Nanobody design against a Spirochaetota dTTP/UTP pyrophosphatase

This site on the dTTP/UTP pyrophosphatase from unclassified Spirochaetota combines a largely nonpolar helix face with charged side chains and exposed backbone nearby. A binder has to cover the nonpolar surface while supplying partners for the polar groups it takes away from water. All structures and binding outcomes here are computed predictions, and none has been measured experimentally.

Target sequence: MDTIVLASKSPRRSEILKQLNIPYIVFSVSVEENIKKENNRHLIPSVINISRKKTLVAACSFSNGLVIGVDTVVYFQRRVFGKPESEEQALKFLRMLSGNRHSVISGITVYSVSDDMSYSSFSVTDVYFHKISETLLQRYIEQGEWAGKAGGYGIQGNAALFVKRIIGSFYNVVGLPVEELYRLLNRFNYFESEGTYRPIKNV

Starting nanobody (VHH): QVQLQESGGGLVQAGGSLRLSCAASGNVSGIKIMGWYRQAPGKEREFVAAISRSGLTAYADSVKGRFTISRDNAKNTVYLQMNSLKPEDTAVYYCASGSPDYWGQGTQVTVSS

The two are predicted to dock like this:
């Protein structure tokens, strides 16, 4: 049966697959990820295209498998918020998101190496923040959880206090749109194939 | 066992063109995707382009619009057409395919000002 290959270095995406009892290996090579941050008319096609590029790059190293590629951005007020380059930028992002609704947008692709076939999709989740005091934002930044995360926050940690509500997929906000992954893996009959998906049994 | 042999490298002036080839031989029946990576002195090896047997392609952003990857499945050969070359494209270019790590020996591309 086909091995799942996660074409991502994100520990959050790896942990989600582990929690779902989906066996996987991690494989990713350096790929330039350029999204036009000031041009939002093509955002969804862009995140899908980046997710697809990640699968093909990783698949160069495999003779079989189902390769998962994902690209996730935070979108607010016609701007894409990527991973902050500094504490100052992270704080700026959070000040802008405070008291407002933003969107977490992911593109996802599953590519079958043996079939030479892919399916792609996208996920959009709205996240509503409370109005957050400057003191609390400063303390959050000092803790370092902002590093490596689009929009400067991770919902699984202390930023859970910032979130008023979510409309969409929680796991998409974490970094892996599980609802779309399920649909794409079903296109390959992954969950119905004998010996592929096996939930962990209690002993 | 798969052997990958690159060819077509050389010295070219900025703005010029080169065409790289990579021929695969040996037990090639399992090869689905072939691609190109490059490594400049003192830098990590980086992805350039890949093509699947059915013609799906991916390009690094730094080469998109200037490089074109193509494939002749009957000859088990991939080509990299490199146009509008820049000094930043100077590197050893490696062909890669499959797993385990099938890599060629590399071909030098040097782009002068």
């Amino acid at each position: 049966m086909d091995t799942i290959v996660l074409a991502s270095k994100s520990p959050r995406r790896s942990e989600i697959l582990k929690q779902l009892n989906i066996p996987y290996i991690v494989f990713s090579v350096s790929v330039e990820e350029n999204i036009k941050k000031e041009n939002n008319r093509h955002l969804i096609p862009s995140v899908i295209n980046i997710s697809r590029k990640k699968t093909l790059v990783a698949a160069c190293s495999f003779s079989n498998g189902l390769v998962i590629g994902v690209d996730t951005v935070v979108y607010f007020q016609r701007r894409v918020f990527g991973k902050p380059e500094s504490e100052e930028q992270a704080l700026k992002f959070l000040r802008m998101l405070s008291g407002n609704r933003h969107s977490v947008i992911s593109g996802i692709t599953v590519y079958s190496v043996s079939d030479d076939m892919s399916y792609s999709s996208f996920s959009v989740t709205d996240v509503y923040f409370h109005k957050i005091s400057e003191t609390l934002l400063q303390r959050y930044i000092e803790q370092g959880e902002w590093a490596g995360k689009a929009g400067g926050y991770g919902i699984q940690g202390n930023a859970a206090l910032f979130v008023k509500r979510i409309i969409g997929s929680f796991y998409n906000v974490v970094g892996l749109p599980v609802e779309e992954l399920y649909r794409l893996l079903n296109r390959f009959n992954y969950f119905e194939s004998e010996g592929t998906y096996r939930p962990i049994k209690n002993v | 066992q798969v052997q990958l042999q690159e060819s077509g490298g050389g010295l070219v002036q900025a703005g010029g063109s080169l065409r790289l080839s990579c021929a695969a031989s040996g037990n090639v029946s399992g090869i689905k995707i072939m691609g190109w990576y490059r490594q400049a002195p003192g830098k990590e090896r980086e992805f350039v382009a890949a093509i699947s047997r059915s013609g799906l392609t991916a390009y690094a952003d730094s080469v998109k619009g200037r490089f074109t990857i193509s494939r002749d499945n009957a000859k088990n050969t991939v080509y990299l057409q490199m146009n509008s070359l820049k000094p930043e494209d100077t590197a050893v270019y490696y062909c890669a395919s499959g797993s385990p790590d099938y890599w060629g020996q590399g071909t030098q591309v040097t782009v002068s000002s």

Numbering is sequential along each chain and follows no antibody scheme. At the start, binder I33, F47, L56 and A58 cover the target helix from K53 to C60 and the adjacent strand residue Y111. Binder S52 and S54 hydrogen-bond to target D116, binder Y59 and D61 engage target K53, and binder G98 meets the backbone of target C60. Each variant is built on the best design so far.

The first change is I33→V in CDR1, where the isoleucine rests against target A59, C60 and Y111. This variant is predicted to bind more avidly than the starting design, and the change is carried forward. Valine touches the same residues, and binder D61 gains a backbone hydrogen bond to target E32. Being one carbon smaller but still branched and nonpolar, valine may fit more easily between helix and strand.

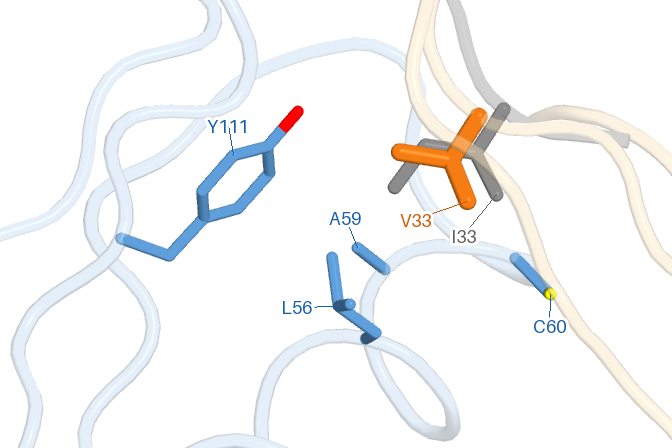
I33→V near target L56, A59, C60 and Y111, with the old side chain gray, the new one orange and target residues blue. Throughout, dashed lines are the polar contacts of just the one model drawn; the discussion ignores those that don't recur across predictions.

The next variant combines G98→I and D101→E in CDR3. The glycine hydrogen-bonds to target C60, backbone to backbone, while the aspartate has no lasting contact. Binding is expected to decrease sharply relative to the best design so far, and both changes are dropped. The binder cannot be placed reliably. Crowding at position 98 is a plausible cause, though this pair alone cannot separate the two effects.

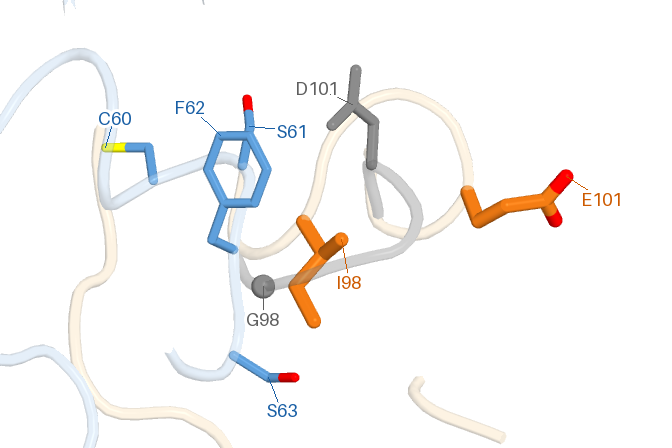
G98→I and D101→E laid onto the earlier pose, with target C60, S61, F62 and S63.

S54→P replaces a CDR2 serine that hydrogen-bonds to target D116 through both backbone and side chain. Predicted binding after this change is greatly reduced, so serine stays. No dependable binding arrangement emerges. Proline has neither an amide hydrogen nor a hydroxyl to offer the carboxylate, and its ring may also distort the loop.

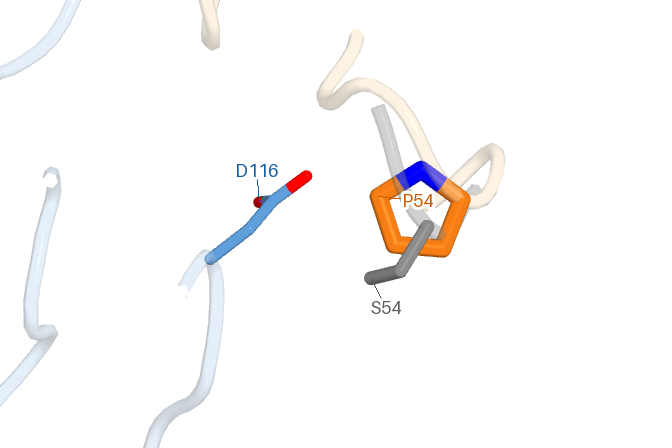
S54→P beside target D116.

G98→I is now made alone, at the glycine that pairs with the target C60 backbone. Per the model, it probably lowers affinity by a large margin, and it is set aside. The binder's position is again uncertain, so this change is damaging even without D101→E. Having no side chain may be what lets glycine bring the loop so close to the helix.

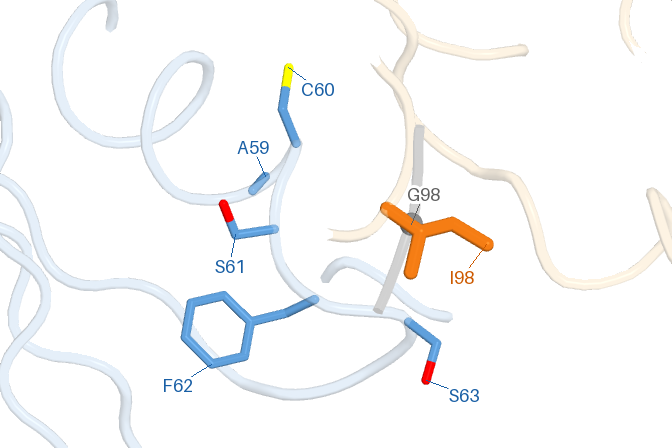
G98→I with target A59, C60, S61, F62 and S63.

S52→N and G98→Y together alter the binder's hydrogen-bonding partners for target D116 and C60, respectively. They are predicted to leave the nanobody a much weaker binder, and neither is kept. There is no trustworthy complex to inspect. The tyrosine ring could obstruct the close backbone approach, but the asparagine's share of the loss is unknown.

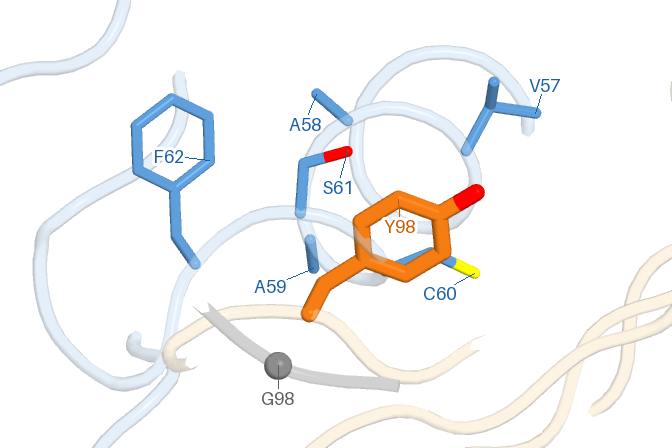
G98→Y laid onto the earlier pose, with target residues V57 through F62.

D101→P changes the CDR3 aspartate that has no regular partner on the target. Judged against the best design so far, the variant's modelled hold is neither firmer nor looser, and it is not adopted. Proline lies against target S61, while binder R53 loses a backbone hydrogen bond to target D116. The gain and the loss may roughly cancel.

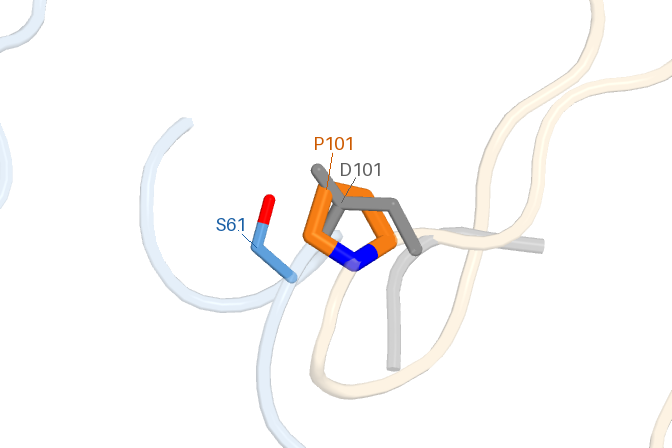
D101→P beside target S61.

M34→V shortens a CDR1 residue that only grazes target C60. The variant is predicted to bind far more avidly than the best design so far, and V34 joins V33. Valine is just as peripheral to target C60, and binder D61 loses its backbone hydrogen bond to target E32, so the contacts do not explain the gain. One possibility is that valine supports the loop better from within the nanobody.

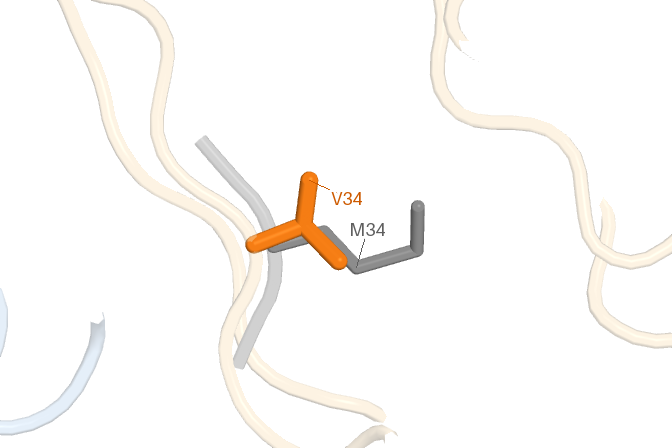
M34→V in the binder, with no target residue close enough to be drawn.

G35→K and R53→K come together, at binder residues that lightly brush target C60 and D116, respectively. With these changes, binding is expected to fall steeply, and the design keeps its glycine and arginine. The prediction settles on no clear placement. A long charged chain may find no room at position 35, although neither change is tested alone.

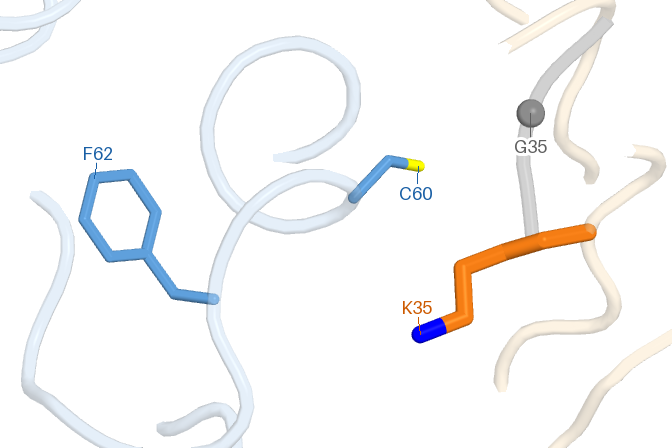
G35→K with target C60 and F62.

L56→I alters the CDR2 leucine that sits against the target's own L56 and its Y111. Computed binding is reduced, and leucine is retained. Isoleucine still meets target L56 but no longer reaches Y111. The two side chains are isomers, so shape is the likely issue: leucine branches farther from the backbone, which seems to let it span helix and strand.

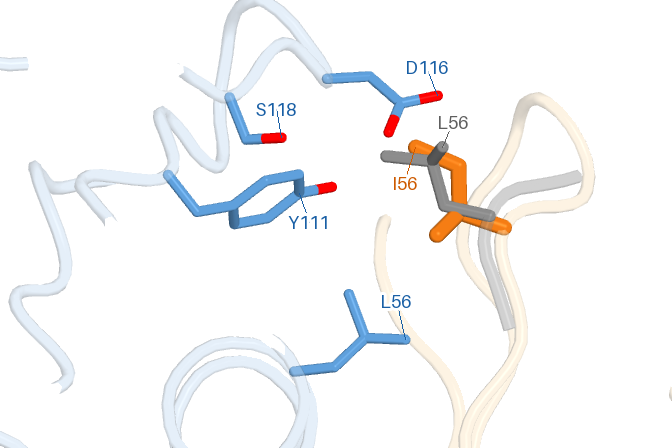
Binder L56→I with target L56, Y111, D116 and S118.

T57→V swaps a hydroxyl for a methyl on a CDR2 residue in marginal contact with target R52 and L56. According to the model, this probably does not alter affinity, so threonine stays. The valine backbone hydrogen-bonds to target R52, and binder Y37 comes against target C60. A backbone bond needs no particular side chain, and these added contacts bring no evident benefit.

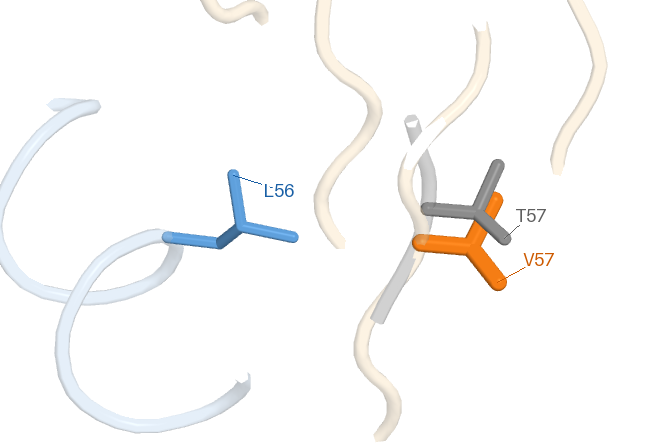
T57→V beside target L56.

V33→I restores the original residue where valine contacts target A59, C60 and Y111, now with binder V34 next door. The reversal leaves a weaker binder in the prediction, and valine is kept. Isoleucine has the same partners. This agrees with the first variant and suggests that the space suits the smaller side chain with either neighbour at position 34.

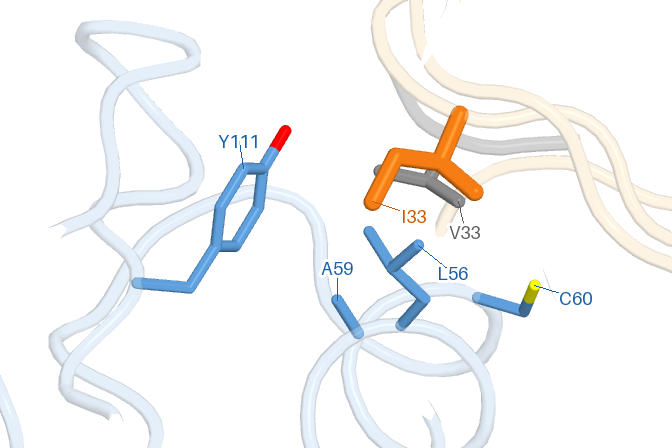
V33→I with target L56, A59, C60 and Y111.

G98→R puts a long cationic side chain on the residue whose backbone bonds to target C60. Compared with the best design so far, the predicted hold is much looser, and glycine remains. Arginine spreads over target A59, C60, F62, S63 and V113 and hydrogen-bonds to the backbone of F62 and S63. However, the backbone bond to target C60 is gone, and binder P100 leaves target S61. The new contacts apparently cannot replace the close fit of the loop.

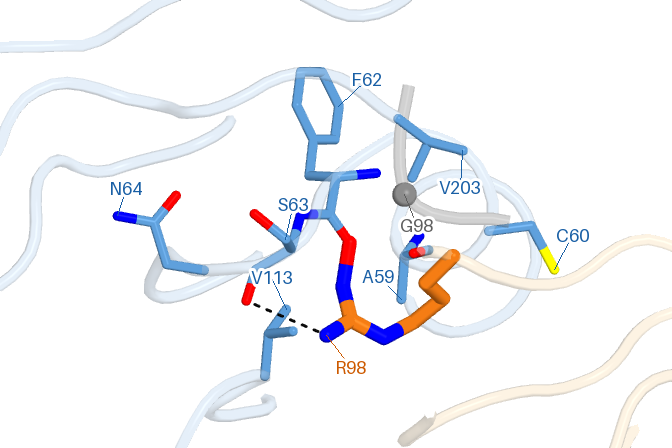
G98→R among target residues including A59, C60, F62, S63 and V113.

G30→I in CDR1 is paired with D101→P. The glycine just skims target S63, and the aspartate makes no steady contact. This variant is predicted to bind more avidly than the best design so far, and both changes are carried forward. Binder I30 forms a backbone hydrogen bond to target S63, and binder P101 takes over from P100 against target S61. Binder K32 and S99 also gain contact with target S63 and F62, respectively. Proline alone was neutral earlier, which hints at a role for I30, but that was before M34→V, so the credit stays with the pair.

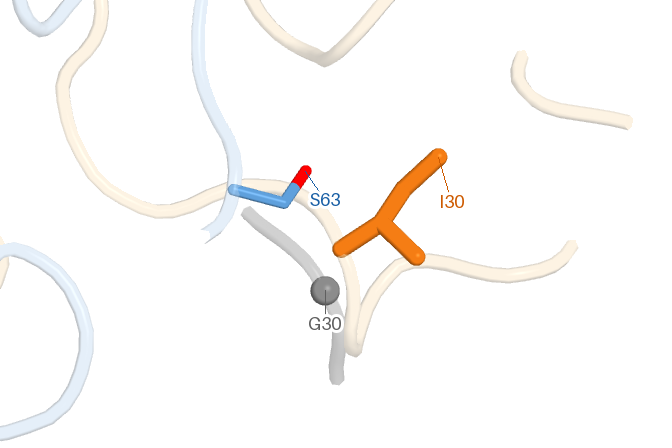
G30→I beside target S63.

V33→T introduces a hydroxyl where valine nestles against target A59, C60 and Y111. Binding is expected to decrease greatly, and the change is discarded. Threonine still touches target A59 and C60 and now hydrogen-bonds to Y111. Binder D61 picks up target N34, but binder K32 and P101 lose target S63 and S61. Since the shape hardly changes, the cost of burying a polar group probably outweighs the new bond.

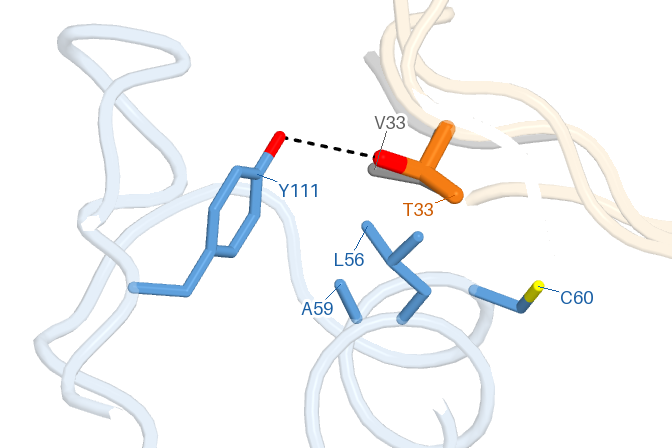
V33→T with target L56, A59, C60 and Y111.

S52→W and A58→W both lie in CDR2, where the serine bonds to target D116 and the alanine lies against target K53 and L56. Predicted binding after these changes is severely reduced, and neither is taken up. No well-defined complex results. Either indole ring could be too bulky for a place held by such a small residue.

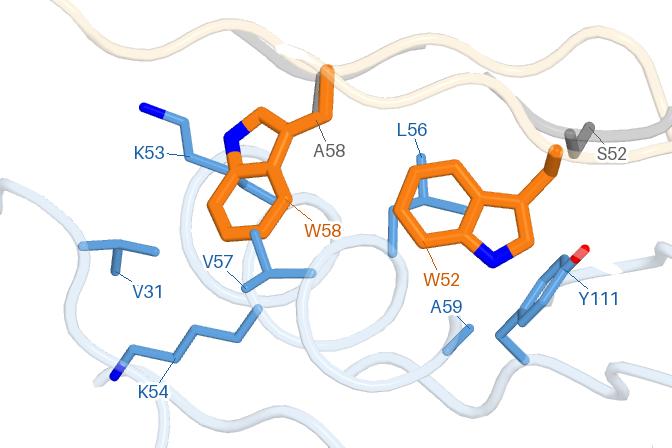
S52→W and A58→W laid onto the earlier pose, with target residues including K53, L56, V57 and Y111.

S52→L changes only the serine, whose hydroxyl bonds to target D116. The model indicates that this probably lowers affinity a great deal, so serine is retained. The binder adopts a different pose, with leucine against target K53, L56 and V57. Leucine cannot donate a side-chain hydrogen bond, and losing that link to the aspartate may let the binder shift.

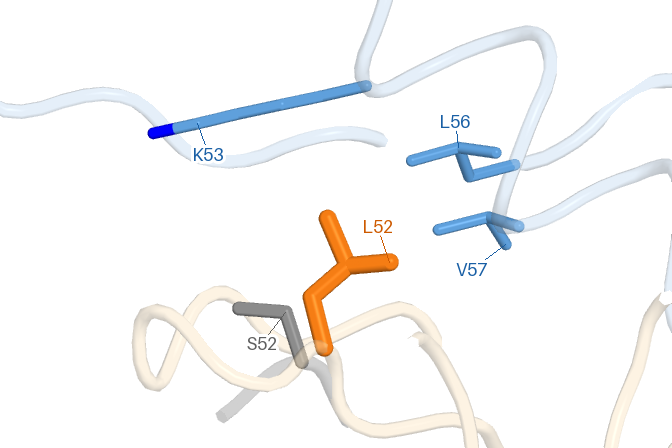
S52→L with target K53, L56 and V57, the old binder laid onto the new pose.

The best design overall carries G30→I, I33→V, M34→V and D101→P. It is predicted to bind far better than the start, and its interface is modelled with confidence.

Final sequence: QVQLQESGGGLVQAGGSLRLSCAASGNVSIIKVVGWYRQAPGKEREFVAAISRSGLTAYADSVKGRFTISRDNAKNTVYLQMNSLKPEDTAVYYCASGSPPYWGQGTQVTVSS

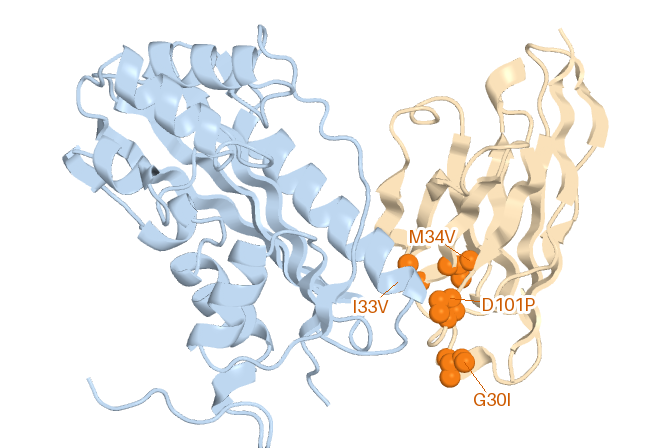
The final complex, with the target pale blue, the binder pale orange and side chains that differ from the start as orange spheres.

Over the target's helix and Y111, the predictions favor closely fitted nonpolar side chains: valine at binder position 33 and leucine at 56, accompanied by F47 and A58. At target D116 they favor small hydrogen-bond donors, the serines at binder 52 and 54. Binder T57 and Y59 add backbone bonds to target R52 and K53, and binder D61 forms a salt bridge with that lysine, though it also sits near the like charge of target E32. Glycine is preferred at binder 98, against the target C60 backbone. Binder I30 and P101 are favored as a pair along target S61 to S63, and valine is favored at binder 34 despite scant contact.

The predictions argue against bulky side chains at binder 98, a larger or polar residue at 33, isoleucine at 56, and removing the donors to target D116. Extra contacts appear to be worth little when they cost the existing fit.